The target is a DUF1330 domain-containing protein from Pseudomonadota: MADKPAYILVDVDIHNPEIYEDYKQKVVPIVTAFRGEYIARGGTLDVIQDELWHPTRLVLLKFPSVAQAKAFVNSPEYAPVKQMRLDNSSGTLVIIEGC

The starting design is a minibinder of 94 residues: SNVDYDEVIDLARMVYRNAKGDIDEFLDKIRQLADILYELLDEEEDPELRKMAIKAIKMAEDYLENPDDYDNTKAGFDIMYATFSLIQEILQSQ

Predicted complex (target, then binder):
């Protein structure tokens, strides 16, 4: 049993809003197919401290395990949709093992 | 439900993953997916979910009828994606 959840945190700066909107819609069924759940998705930020970096638009996804989060990120199913994000934004994506 | 949604998702993944491989294996996965989607449709009562299932089935059947009319990678992705969208909506309706 994979007991610890995992999270994907994305900080993204959108370059092409029209194309990125299409990405936002296309990615959801793929996230669901890998058992991901959106916890936060571009909600309003109240930045209290930003000494390490200044976040702009955050997405937080929850997955059943680190293995499942990695499977999503590296999947052939996600790859063509991932390319839409990579071509139309800048940012950081990190997988975090939860408690 | 008598249909295992994880099996539906796994078959849909296999359709796409076989799109660049042996054509007979690709056709076989599409047929298997269509079969389980027909089972899902037979159990589904929600009209909107039935429409989504019918759409996914039609994509699979259209490919099987005239495979030479399609780019296999695009067809495989589209069939998979329609199936994923259906399962997403079913799970959200619970």
């Amino acid at each position: 049993m994979a007991d610890k959840p995992a999270y994907i945190l994305v900080d993204v700066d959108i370059h092409n809003p029209e194309i990125y909107e299409d990405y936002k819609q296309k990615v959801v069924p793929i996230v669901t197919a890998f058992r991901g759940e959106y916890i936060a998705r571009g909600g309003t930020l109240d930045v209290i401290q930003d000494e390490l970096w200044h976040p702009t638009r955050l997405v937080l996804l929850k997955f059943p395990s680190v293995a499942q989060a990695k499977a999503f990120v590296n999947s052939p199913e996600y790859a063509p949709v991932k390319q839409m994000r990579l071509d139309n934004s800048s940012g950081t994506l990190v997988i975090i093992e939860g408690c | 439900s008598n249909v295992d949604y994880d099996e539906v998702i796994d078959l849909a993944r296999m359709v796409y993953r076989n799109a660049k491989g042996d054509i007979d294996e690709f056709l076989d996965k599409i047929r298997q997916l269509a079969d389980i989607l027909y089972e899902l449709l037979d159990e589904e009562e929600d009209p909107e979910l039935r429409k989504m299932a019918i759409k996914a089935i039609k994509m699979a059947e259209d490919y099987l009828e005239n495979p030479d009319d399609y780019d296999n990678t695009k067809a495989g992705f589209d069939i998979m994606y329609a199936t994923f969208s259906l399962i997403q909506e079913i799970l959200q309706s619970q």

The site has two parts. One is a largely helical stretch of the target from K26 to F34, where V28, P29, I30, A33 and F34 offer nonpolar surface. The other comprises the target's loop residues P76 and E77 and the helical P80. The binder meets the site with I9, R13, Y16 and R17 from helix 1, and F77, M80, Y81, F84, S85 and Q88 from helix 4.

Nothing here is measured in a lab: structures and outcomes alike are computed predictions. Each trial is built on and compared with the reference, the best design so far.

## Trial 1: F77I+M80I+Y81W

The likely effect of F77I+M80I+Y81W is that binding gets much weaker. In the reference, binder F77 rests on target P80 and binder M80 on target E77. Binder Y81 lies against target K26, P29 and I30 and hydrogen-bonds to the K26 backbone. The variant has no reliable predicted pose. Two β-branched residues and a larger ring may fit helix 4 poorly, but their effects cannot be separated.

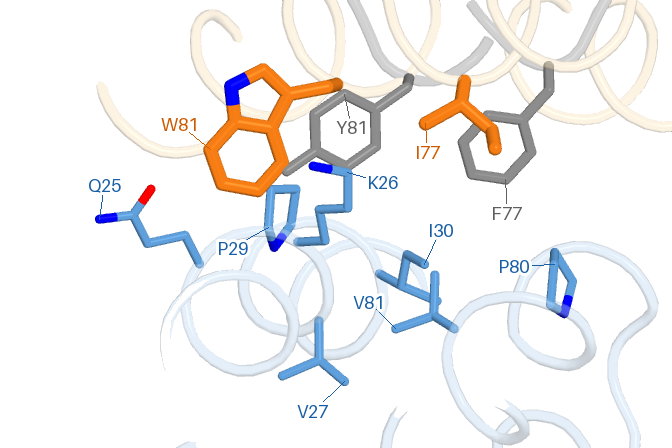
Y81W and F77I near target K26, P29, I30 and P80, with old side chains in gray, new ones in orange and target residues in blue. Only one of the repeated predictions is pictured each time, with dashes for its possible hydrogen bonds; the description keeps to bonds found in a majority of the models.

## Trial 2: Y16H+R17N+Q88F

With Y16H+R17N+Q88F, the binder likely ranks below the reference. Binder H16 still meets target P76 and E77, and binder F88 still covers target V28, P29 and T32. Binder N17 loses target P76 and replaces arginine's salt bridge to target E77 with a hydrogen bond. That shorter, neutral side chain may account for some of the cost. Elsewhere, binder R13 gains a salt bridge to target E77 and binder F77 reaches target V81, evidently without compensating.

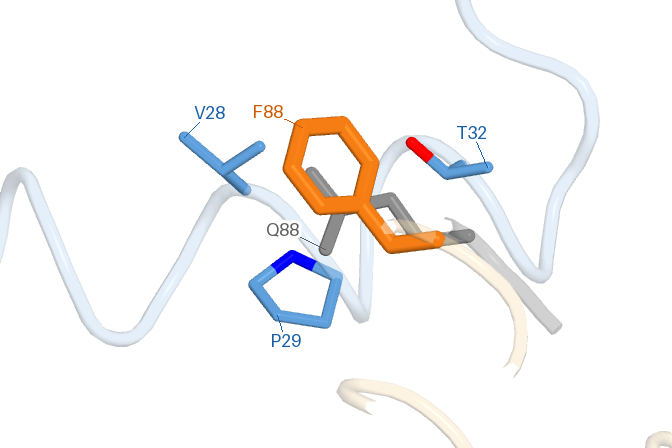
Q88F beside target V28, P29 and T32.

## Trial 3: Y16F+R17K+Y81N

Introduced into this binder, Y16F+R17K+Y81N is a large setback for predicted binding. Binder Y16 and R17 normally engage target P76 and E77, while binder Y81 lies on the target helix. The variant cannot be placed with confidence, so its contacts are unknown. Exchanging a broad ring for a small amide at binder position 81 is one plausible cause.

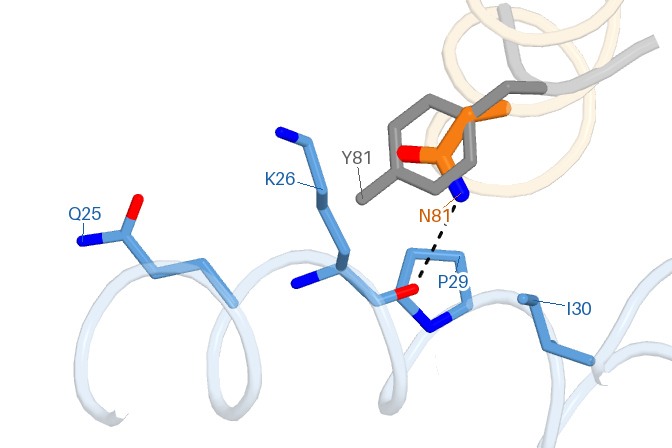
Y81N beside target Q25, K26, P29 and I30.

## Trial 4: R13Y+S85W+Q88H

The likely effect of R13Y+S85W+Q88H is that binding gets far weaker. In the reference, binder R13 hydrogen-bonds to the backbone of target A33 and touches target F34 and E77. Binder S85 and Q88 both meet target P29. No dependable pose emerges for the variant. Tryptophan may be too bulky for the serine's place, although no mutation is isolated here.

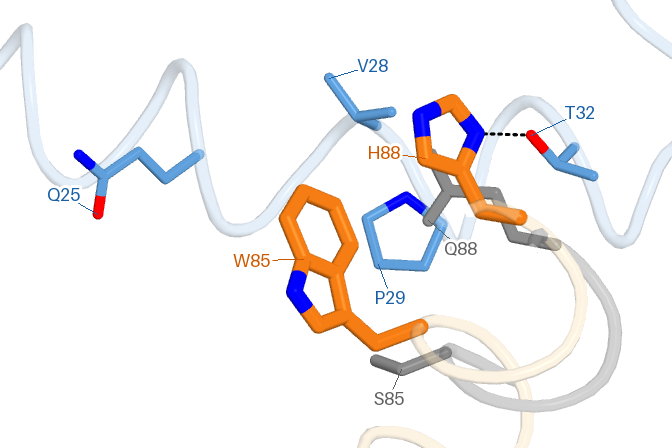
Q88H and S85W beside target Q25, V28, P29 and T32.

## Trial 5: M80I+Y81F+F84L

With M80I+Y81F+F84L, the binder likely ranks far below the reference. Binder F84 spans both parts of the site, touching target P29, I30, A33 and E77, and leucine offers less surface for that job. The binder also gives up the hydroxyl of Y81 and the flexible chain of M80. Any of these losses could matter, and the new pose is too uncertain to distinguish them.

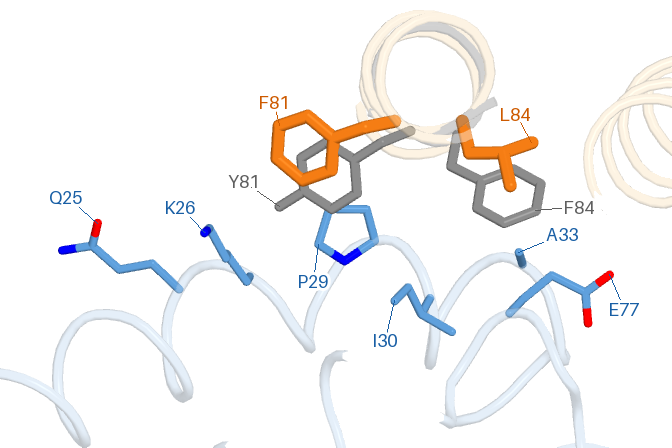
Y81F and F84L laid onto the reference pose, near target K26, P29, I30, A33 and E77.

## Trial 6: Y16F+F77L+S85A

Introduced into this binder, Y16F+F77L+S85A is an improvement for predicted binding. Binder F16 keeps tyrosine's contacts with target P76 and E77, binder L77 stays on target P80, and binder A85 only grazes target P29, where serine packed.

The larger changes occur at unmutated positions. Binder Y81 leaves target K26 and P29, now packing against target V81 as well as I30 and hydrogen-bonding to the backbone of target E77. Binder R13 gains a salt bridge to that glutamate. The smaller side chains may let the helices settle differently, though none can take individual credit. All three mutations carry forward into the new reference.

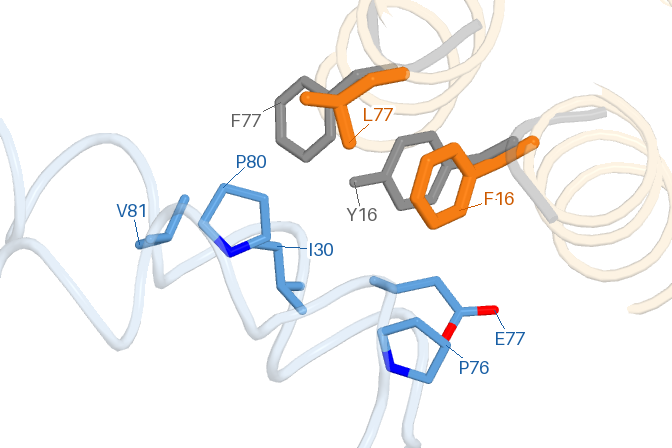
Y16F and F77L near target I30, P76, E77, P80 and V81.

## Trial 7: R13Y+R17K+Q88W

The likely effect of R13Y+R17K+Q88W is that binding gets much weaker. In the reference, both binder arginines form salt bridges with target E77, and binder Q88 hydrogen-bonds to target T32. The variant yields no trustworthy pose. Tyrosine removes a charge, lysine shortens the reach of another, and tryptophan adds bulk, so both parts of the site may be disturbed.

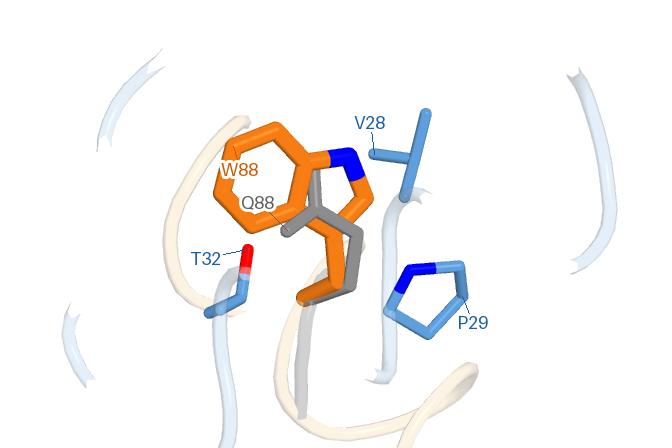
Q88W laid onto the reference pose, beside target V28, P29 and T32.

## Trial 8: F84L+A85T+Q88A

With F84L+A85T+Q88A, the binder likely ranks far below the reference. Binder L84 keeps target A33 but loses P29 and I30, and binder T85 still only brushes target P29. Binder A88 loses target V28 and the hydrogen bond to target T32. Binder L77 also leaves target P80, and binder Y81 loses its backbone hydrogen bond, suggesting that helix 4 loosens along its length.

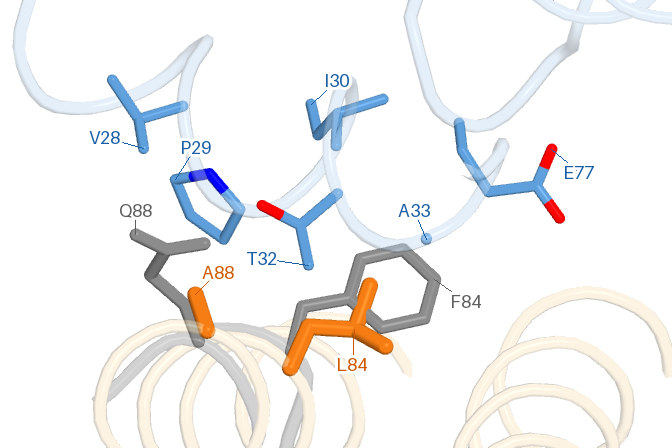
F84L and Q88A near target V28, P29, I30, T32 and A33.

## Trial 9: I9Y+F16R+L77M

Introduced into this binder, I9Y+F16R+L77M is a major setback for predicted binding. Binder Y9 stays on target A33, but binder R16 keeps only P76 of the target loop, and binder M77 merely skims target P76 and P80. Binder R17 loses both its packing and its salt bridge, while binder R13 trades target F34 for a hydrogen bond to the target A33 backbone. An extra positive charge among these arginines may unsettle their arrangement around target E77.

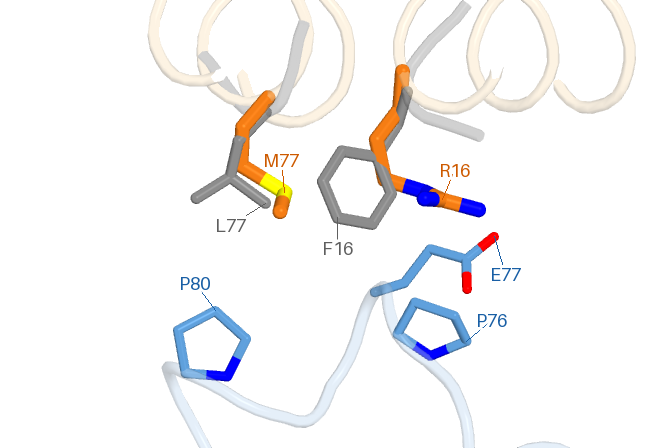
F16R and L77M beside target P76, E77 and P80.

## Trial 10: Q88V

The likely effect of Q88V is that binding gets much weaker. Binder V88 touches target P29 and T32, but lacks glutamine's contact with target V28 and its hydrogen bond to T32. Since this mutation stands alone, it suggests that reach and a polar tip matter here.

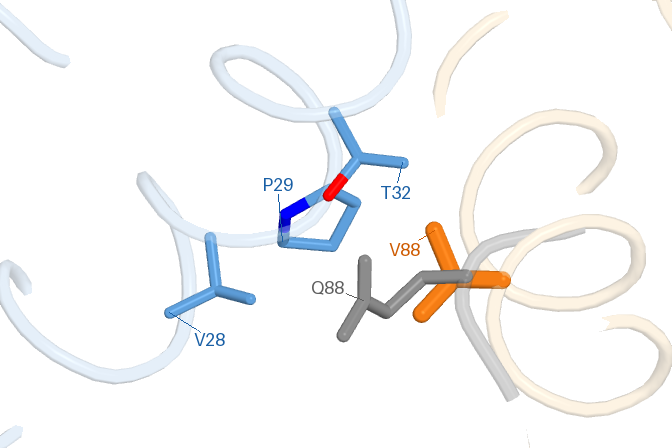
Q88V beside target V28, P29 and T32.

## Trial 11: F16W

With F16W, the binder likely ranks far below the reference. Binder W16 retains the packing against target P76 and E77 and even adds a hydrogen bond to the P76 backbone. The contacts do not explain this result, a reminder that an added hydrogen bond need not improve a design.

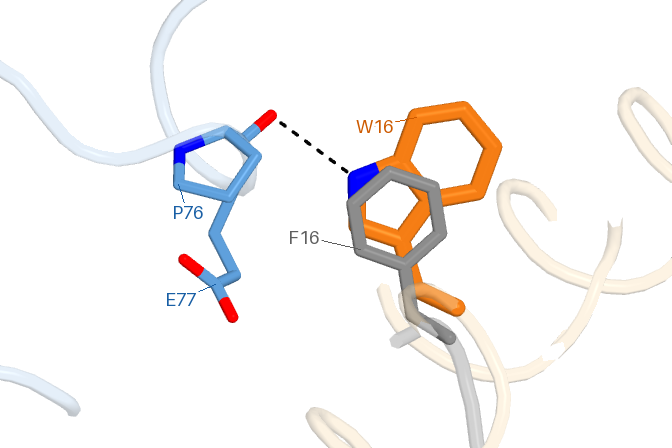
F16W beside target P76 and E77.

## Trial 12: R13M

Introduced into this binder, R13M is a roughly neutral change for predicted binding. Binder M13 gives up the salt bridge but still lies against target F34 and E77, and adds target A33. Binder R17 loses its contact with target P76. Methionine's long nonpolar chain may offset the missing charge, particularly while R17 still pairs with the glutamate. The reference keeps R13.

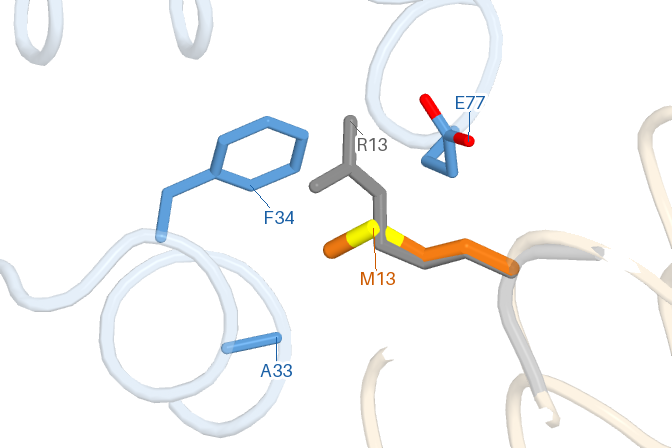
R13M beside target A33, F34 and E77.

## Trial 13: R13V+M80K+Y81F

The likely effect of R13V+M80K+Y81F is that binding gets far weaker. All three original binder residues contact target E77: R13 by a salt bridge, M80 by packing and Y81 by a hydrogen bond to its backbone. The variant's placement is uncertain. Valine is short, lysine brings charge to a packing position and phenylalanine lacks the hydroxyl, so each could contribute.

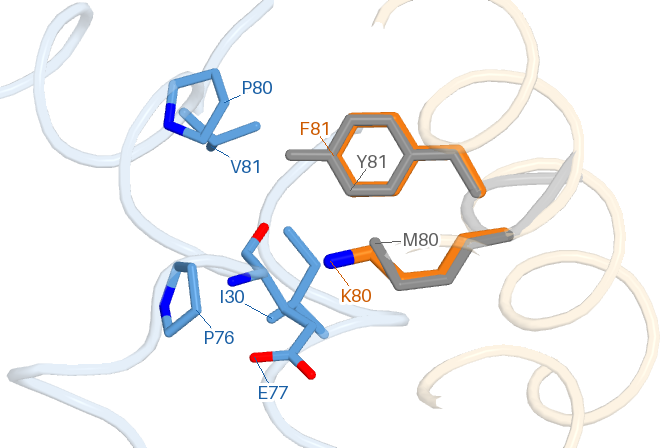
Y81F and M80K laid onto the reference pose, near target I30, P76, E77, P80 and V81.

## Trial 14: F84I

With F84I, the binder likely ranks far below the reference. The ring of binder F84 covers target P29, I30 and A33, and replacing it is enough to leave no credible pose. Isoleucine is also hydrophobic, so the position probably depends on the reach and flat shape of the ring. Both variants containing F84L agree with this reading.

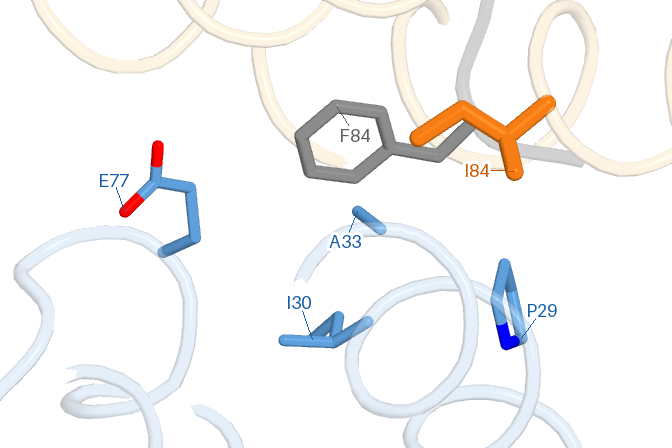
F84I beside target P29, I30, A33 and E77.

## Trial 15: Q88H

Introduced into this binder, Q88H is an improvement for predicted binding. Binder H88 preserves glutamine's contacts with target V28 and P29 and its hydrogen bond to target T32, and now packs against T32 too. A compact polar ring seems to serve both purposes. Q88H carries forward into the new reference. It also appears in trial 4, showing that a poor combination can conceal a mutation that helps in another setting.

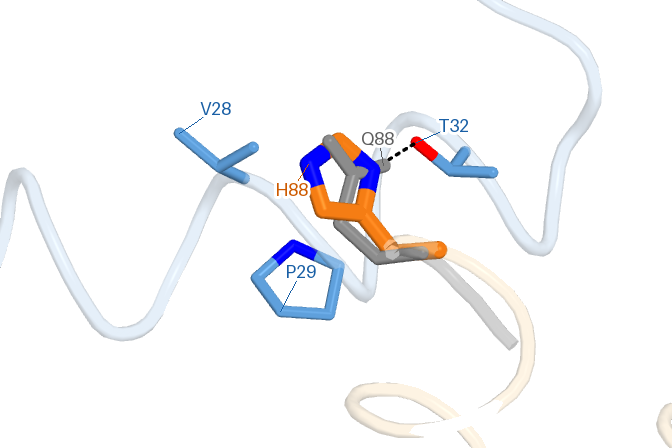
Q88H beside target V28, P29 and T32.

## Trial 16: I9V+F84E+H88N

The likely effect of I9V+F84E+H88N is that binding gets much weaker. The mutations shrink the binder side chains facing target A33 and T32 and put a carboxylate in place of the central ring. No pose is predicted with confidence. Binder E84 is a reasonable suspect, since it would face nonpolar surface and the like-charged target E77, but it is not tested alone.

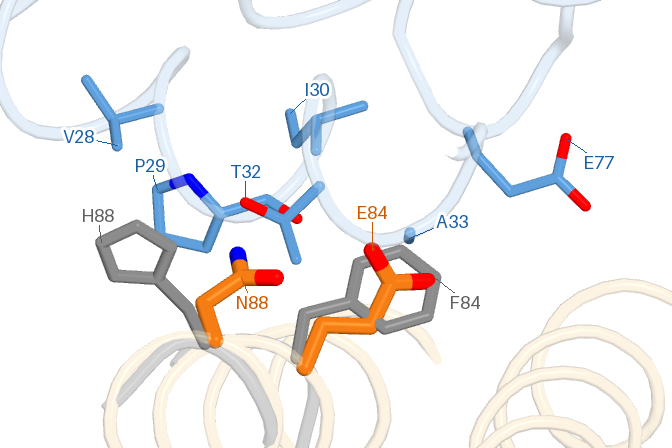
F84E and H88N laid onto the reference pose, near target P29, I30, T32, A33 and E77.

## Trial 17: H88A

With H88A, the binder likely ranks below the reference. Binder A88 still touches target P29 and T32 but loses target V28 and the hydrogen bond. Valine makes the same contacts in trial 10 with a larger drop, so contacts alone do not explain the difference. Alanine's better fit to a helix may soften the loss.

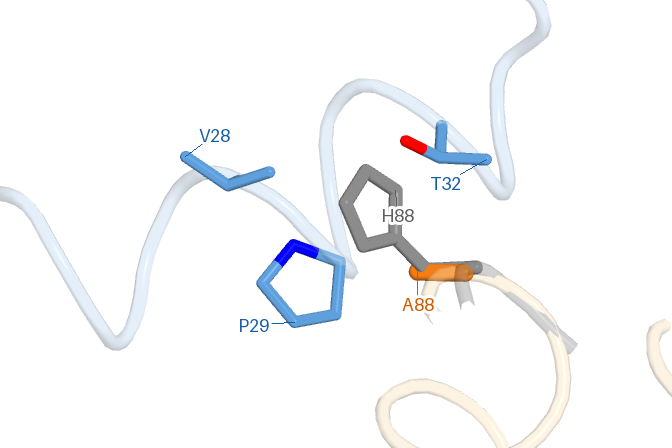
H88A beside target V28, P29 and T32.

## The design and its interface

The best design overall carries Y16F+F77L+S85A+Q88H, from trials 6 and 15, and ranks far above the start with a confidently predicted interface.

Its sequence is: SNVDYDEVIDLARMVFRNAKGDIDEFLDKIRQLADILYELLDEEEDPELRKMAIKAIKMAEDYLENPDDYDNTKAGLDIMYATFALIHEILQSQ

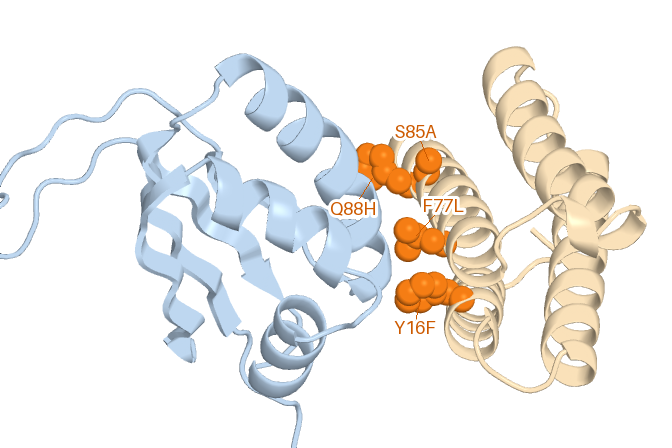
The whole final complex, with the target in pale blue, the binder in pale orange and side chains that differ from the start as orange spheres.

Against the target helix, the predictions favor phenylalanine at binder position 84, covering target P29, I30 and A33. At binder position 88 they favor a side chain that reaches target V28 and hydrogen-bonds to target T32, with histidine ahead of glutamine.

At the target loop, they favor binder F16 on target P76 and E77, and a long side chain at binder position 13, where arginine and methionine do about equally well. The best design also keeps binder R17 for its salt bridge and Y81 for its backbone hydrogen bond, with nonpolar I9, L77 and M80 and a small A85, although these positions are varied only in combinations.

The clearest things to avoid in the binder, by these predictions, are tryptophan at 16, isoleucine at 84 and short nonpolar residues at 88. Combinations that replace binder Y81 or F84 also consistently rank far lower.